Biochemist: The target is a DUF3617 family protein from Alphaproteobacteria: MRVKTVAFFALSTSLLSAGVFCGTASADDETVLMQLYGQRSWYMSCEIEQADGDRIASRERGRGAESFGRIAAQSVEFGLCDYSVAENGMLRVTLMLDDSTLDCPFTITEDGLCRAYFSGGSTGSFTLQPVSVTGSDTGS

The starting nanobody, numbered sequentially along its chain, is: EVQLVESGGGLVQAGGSLRLFCAASGFTLSSYITAWLRQAPGKRREWVALIKTDGKTYYADSVKDRFTISRDNAKNTVSLQMNSLKPEDTAIYFCARVDGHYFDLWGQGTQVTVSS

Co-folded model of the target and the binder:
């Protein structure tokens, strides 16, 4: 059977009402757009317009020594994300741009990951925008 | 020097309409993404409407079908037509330019107040 409710812990009787974590979705062919790892308190809120005109509003937050989150979306036409990190915290954001048409708003790592580290006390915003390049090299 | 200047804000009754204008100087608006954002007292700034260089438009759910963003390339302006206004629309409205993936130029903002 699938585990639909991945609670942080079974310590709270109310974890089911507020803490339904989307991470119970099947991981095989996921439409995960963004992976989040952070320390202490952090917050990420994205409003995403998909190519079919559907809009997704996703909010993730974490606290404690470390925590994970993810935001799912597909066929992104445009997105706007706002983040906040507590003074003693950290947030690492990784965009999953495999077959995506999105341009990376961060730094591309050596193995092709679109990734940013936001230090404690940081707040800010970034957009998610398609690449409008027609001459991209995909050969070899 | 480059700047954005908003105008057209004011007091309006619920159900009414307002049209905001954003005039650019020192650069060509159609070469950039332009957005309207708003900030209500005690709340985070939120985006409202956006127009891309190709003219395609995007709206936040809270304003979809009530607000219309448009660009006049001859006048180098972007406007926001706001219909069926609600008290929740009360905010300072900002025009902003996106360069790359980030907002790099902001206007001073114009106050919109919707009375019930």
């Amino acid at each position: 059977m699938r585990v639909k409710t991945v609670a942080f812990f079974a310590l709270s009787t109310s974890l089911l009402s507020a803490g339904v974590f989307c991470g119970t979705a099947s991981a095989d062919d996921e439409t995960v757009l963004m992976q989040l790892y952070g320390q202490r308190s952090w917050y990420m809120s994205c409003e995403i317009e998909q190519a079919d005109g559907d809009r997704i509003a996703s909010r993730e937050r974490g606290r404690g020594a470390e925590s994970f989150g993810r935001i799912a979306a597909q066929s992104v036409e445009f997105g706007l994300c706002d983040y906040s990190v507590a003074e003693n915290g950290m947030l690492r954001v990784t965009l999953m741009l495999d077959d995506s048409t999105l341009d990376c708003p961060f730094t591309i790592t050596e193995d092709g990951l679109c990734r940013a580290y936001f230090s404690g006390g940081s707040t800010g915003s970034f957009t998610l925008q398609p690449v409008s390049v027609t001459g991209s090299d995909t050969g070899s | 020097e480059v700047q954005l200047v908003e105008s057209g804000g004011g007091l309006v009754q619920a159900g009414g309409s307002l049209r905001l204008f954003c005039a650019a100087s020192g650069f060509t608006l159609s070469s950039y993404i332009t957005a309207w954002l708003r900030q209500a007292p005690g709340k985070r700034r939120e985006w409202v409407a956006l127009i891309k260089t190709d003219g395609k438009t995007y709206y936040a759910d809270s304003v979809k079908d009530r607000f219309t963003i448009s660009r006049d390339n001859a006048k180098n302006t972007v406007s926001l037509q706001m219909n069926s206004l609600k008290p929740e629309d009360t905010a300072i409205y900002f025009c902003a330019r996106v360069d790359g993936h980030y907002f790099d130029l902001w206007g001073q903002g114009t106050q919109v107040t919707v009375s019930s």

Structural biologist: All structures and effects here come from computer predictions evaluated at the interface, and none is measured.

Biochemist: What do Y102F and F103L, both in the binder's CDR3, do in the first round?

Structural biologist: Predicted affinity is higher, so this becomes the parent sequence. Y102 hydrogen-bonded to the backbone of target P105 and lay against F126. F102 gives up that bond but nestles among target F106, F118 and F126, an aromatic patch that plausibly suits a ring without a hydroxyl. L103 keeps the old contact with target L80 and adds packing and a backbone hydrogen bond with S125. The binder also shifts, and neither replacement can take sole credit.

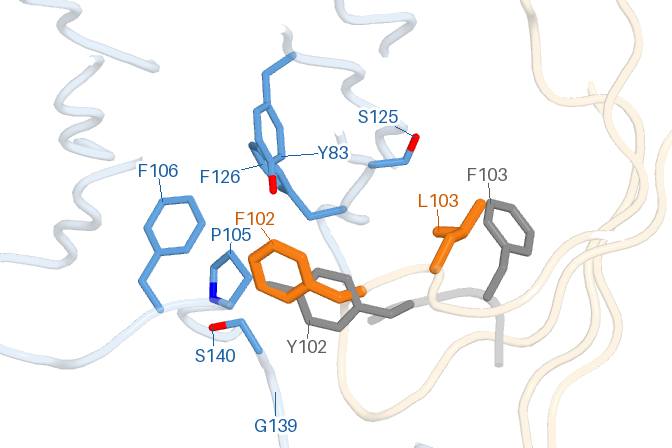
Y102F and F103L near target P105, F106, S125 and F126, with old side chains gray, new ones orange and target residues blue. The close-ups each come from a single predicted structure, whose polar contacts are dashed; the description keeps to bonds found in a majority of the models.

Biochemist: What about Y32R in CDR1 with F102K?

Structural biologist: The pair is strongly disfavored by the calculation, and no reliable binding arrangement emerges. Y32 had no consistent contact with the target. Trading the F102 ring for a charge at the aromatic patch is the likelier cause, though the effects can't be separated.

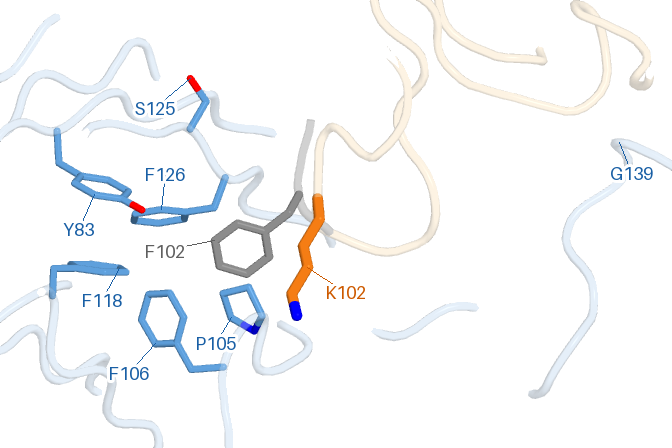
F102K beside target F106, F118 and F126.

Biochemist: And D99Y with F102V, both in CDR3?

Structural biologist: That variant is expected to be a weaker binder. Residue 99 only grazes the target's tail around G139, before and after. V102 loses the ring's contacts with the aromatic patch, presumably because it is too short, and the binder shifts. Either replacement could contribute.

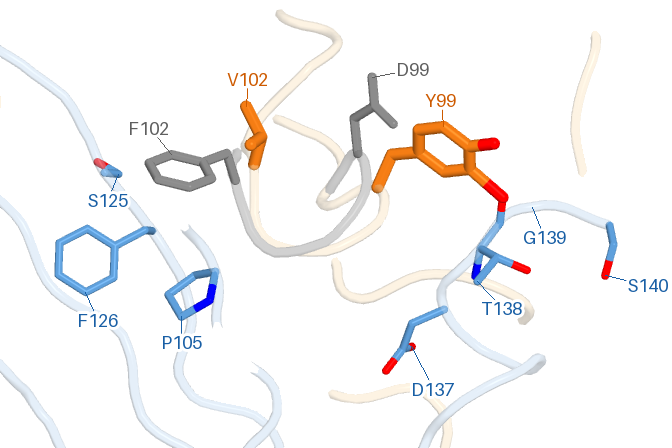
D99Y and F102V with target P105, F126, T138 and G139.

Biochemist: How does D99N fare by itself?

Structural biologist: It is inferior by the score. The amide removes a negative charge and loses the faint touch on target G139, while binder R44 gains a hydrogen bond to target Y43. These contacts don't explain the decline.

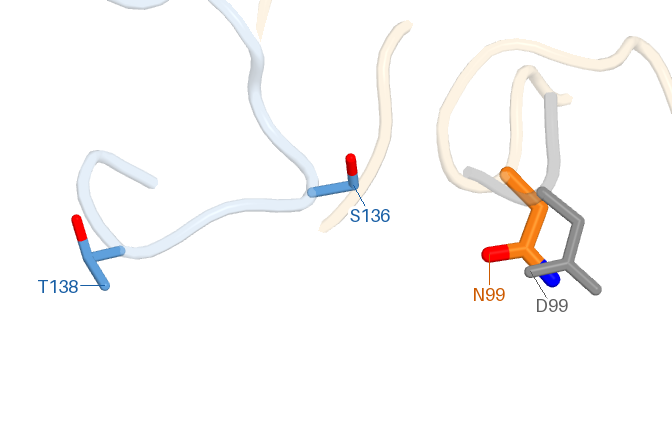
D99N near target S136 and T138.

Biochemist: What happens with L103R?

Structural biologist: Predicted affinity is much lower, and the complex cannot be placed with confidence. L103 rested against target L80 and S125 and paired with the S125 backbone. A long, charged side chain may fit poorly at that strand edge.

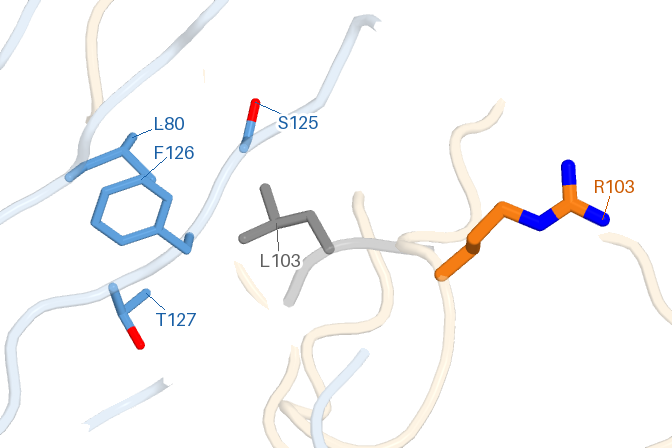
L103R, overlaid on the parent's pose, with target L80, S125, F126 and T127.

Biochemist: Staying in CDR3, what about H101M?

Structural biologist: The calculation disfavors it. Methionine keeps histidine's backbone hydrogen bonds with target T127 and its packing against D103, P105 and Q129, and even reaches L128 as the binder shifts. A compact polar ring may suit these largely polar surroundings better, but the contacts give no clear cause.

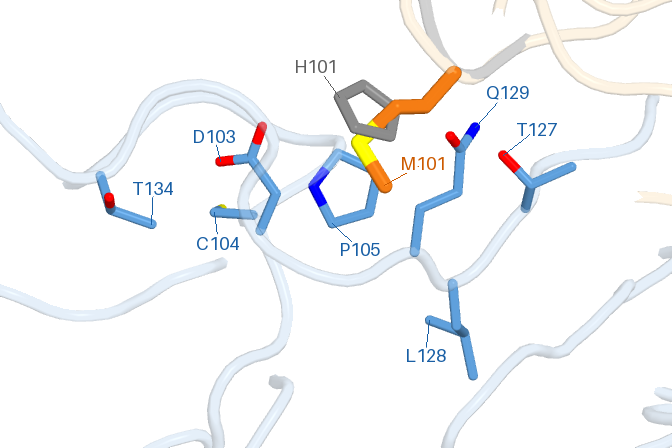
H101M among target D103, P105, T127, L128 and Q129.

Biochemist: The next round has Y58W in CDR2. What is the result?

Structural biologist: It is expected to be a much stronger binder and becomes the parent sequence. In the previous parent, Y58 had no lasting contact with the target. W58 lies against target E47, R55 and L80, where its broad ring can probably cover both leucine and the nonpolar stretches of the charged side chains. The binder also resettles: its framework W47 gains a hydrogen bond to target D82, while its R45 loses a salt bridge to that residue.

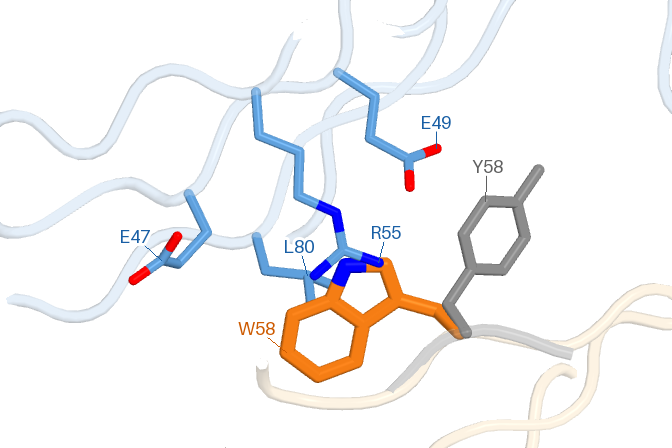
Y58W with target E47, E49, R55 and L80, the old binder overlaid on the new pose.

Biochemist: And I33F, in CDR1?

Structural biologist: This is superior by the score and is carried forward. I33 only brushed target F78 and Q129, whereas F33 packs against both. The larger ring seems to fill a gap, outweighing a lost contact between binder L50 and target L80.

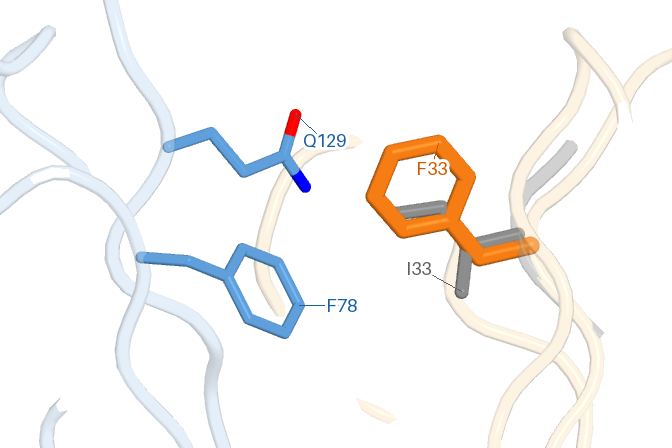
I33F beside target F78 and Q129.

Biochemist: What does F102L do to that parent sequence?

Structural biologist: Predicted affinity drops sharply. F102 sat against target P105, F106, F118 and F126, while leucine just skims P105, S125 and F126. Binder W47 also loses its hold on target D82. Hydrophobic character alone appears insufficient here without the ring's size and flat shape.

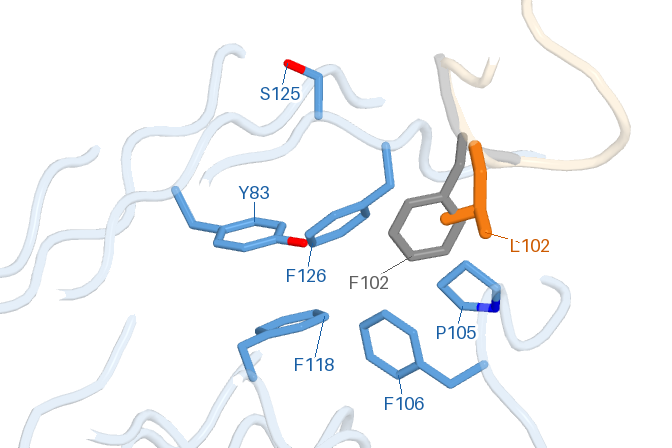
F102L facing target P105, F106, F118 and F126.

Biochemist: How about L103T?

Structural biologist: The score is essentially unchanged, so L103 stays. Threonine preserves the packing and backbone pairing with target S125 and adds a side-chain hydrogen bond to that backbone. Binder W47 meanwhile trades target D82 for the C81 backbone. Position 103 apparently tolerates a modest uncharged side chain, polar or not.

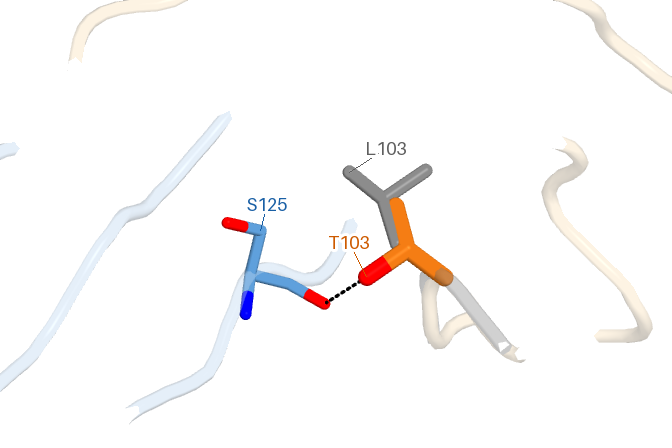
L103T next to target S125.

Biochemist: And H101L?

Structural biologist: It is expected to bind more weakly. In this parent, the histidine side chain hydrogen-bonds to target D103 and the T127 backbone. Leucine retains the packing and main-chain bonds but cannot make those side-chain bonds, which may account for the decline. Binder G100 also loses its bond to target Q129, and binder W47 its bond to D82.

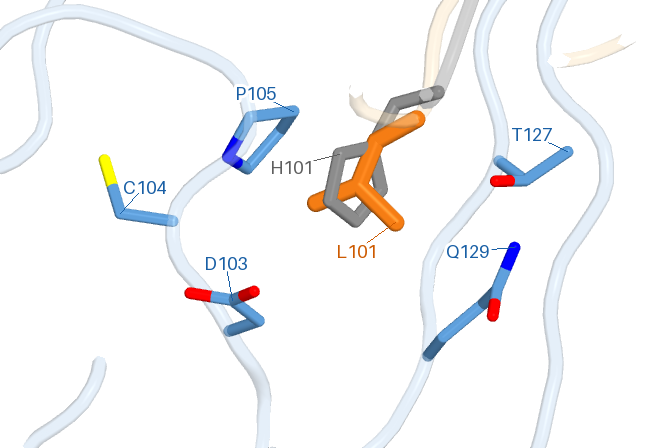
H101L among target D103, P105, T127 and Q129.

Biochemist: What comes of V98Y, also in CDR3?

Structural biologist: The calculation strongly disfavors it. V98 rested only on target T127, whereas tyrosine also reaches L80, S125 and F126 and hydrogen-bonds to S125. Binder W47 loses its bond to target D82. Crowding beside the paired backbones is possible, but the contacts alone don't explain so large a loss.

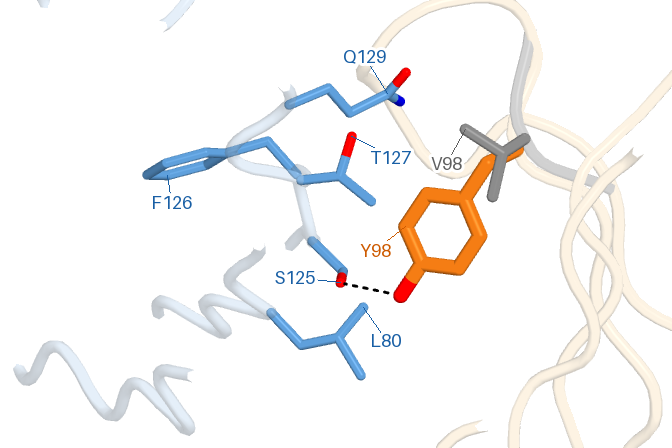
V98Y with target L80, S125, F126 and T127.

Biochemist: What if H101Y and F102L come together?

Structural biologist: Predicted affinity is lower than the parent's. Y101 keeps the packing and the hydrogen bond to target D103, though it loses the side-chain bond to the T127 backbone. L102 again makes only glancing contact with the aromatic patch. Since F102L was costly alone, this doesn't show that tyrosine is harmful at 101.

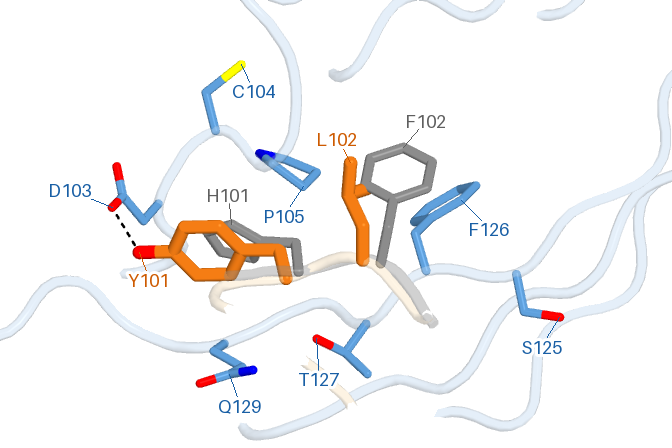
H101Y and F102L near target D103, P105, F126 and T127.

Biochemist: And F102D with L103P?

Structural biologist: That pair is far inferior by the score. Aspartate brings a charge to the aromatic patch and hardly reaches target S125 and F126. Proline still touches S125 but has no amide hydrogen to donate, and the backbone bond disappears. Both plausibly hurt.

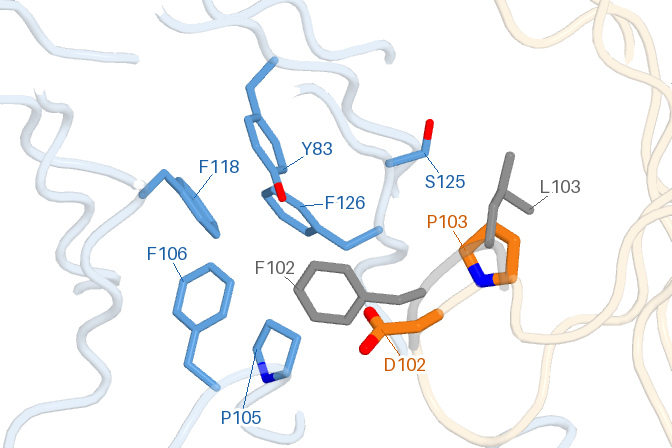
F102D and L103P with target F106, F118, S125 and F126.

Biochemist: How does F102S compare?

Structural biologist: It is expected to be a far weaker binder. Serine keeps none of the ring's contacts, and neighboring L103 loses its backbone bond to target S125. This suggests that the ring also helps hold CDR3 against the strand.

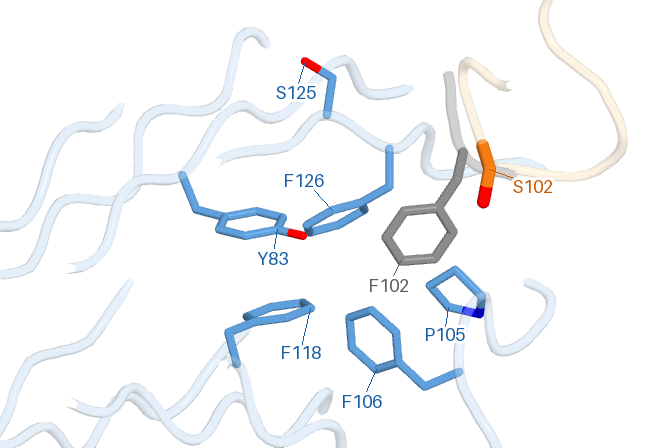
F102S facing target P105, F106, F118 and F126.

Biochemist: What about Y59H in CDR2?

Structural biologist: Predicted affinity stays about level, and Y59 is kept. Both residues hydrogen-bond to target R55 through their own backbone, so the side chain probably matters little.

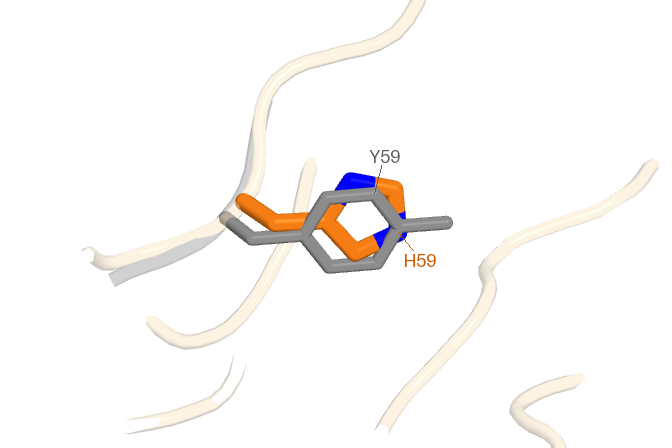
Y59H, with no target residue near enough to be drawn.

Biochemist: Which design comes out best overall?

Structural biologist: The one carrying I33F, Y58W, Y102F and F103L. It has a confidently modelled interface and is expected to bind much more strongly than the start: EVQLVESGGGLVQAGGSLRLFCAASGFTLSSYFTAWLRQAPGKRREWVALIKTDGKTWYADSVKDRFTISRDNAKNTVSLQMNSLKPEDTAIYFCARVDGHFLDLWGQGTQVTVSS

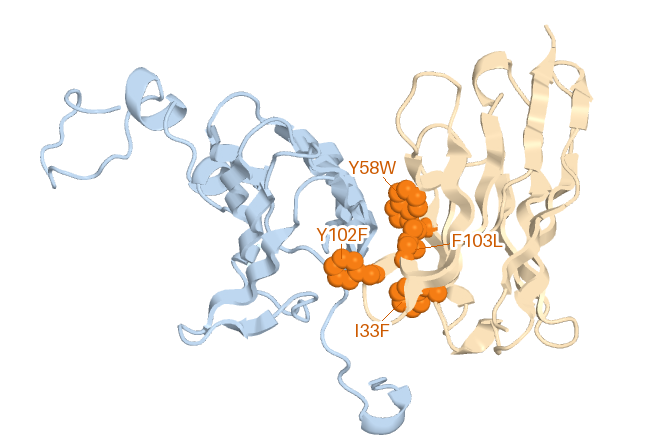
The whole final complex, with the target pale blue, the binder pale orange and side chains that differ from the start as orange spheres.

Biochemist: So what does this target want from a binder?

Structural biologist: The predictions favor well-placed aromatic rings: phenylalanine at binder position 102 against target P105, F106, F118 and F126, tryptophan at 58 across E47, R55, F78 and L80, and phenylalanine at 33 against F78 and Q129. They also favor CDR3 backbone pairing with target S125 and T127, with histidine at 101 beside target D103 and leucine or threonine at 103. Binder W47, against target L80 and D82, and the salt bridge from binder D61 to target R55 support the modelled interface, though neither position is varied.

The calculations argue against small, aliphatic or charged residues at 102, arginine and probably proline at 103, methionine or leucine at 101, and asparagine in place of D99. Bulk is not favored everywhere: tyrosine at 98 touches more of the target than valine, yet its predicted affinity is much lower.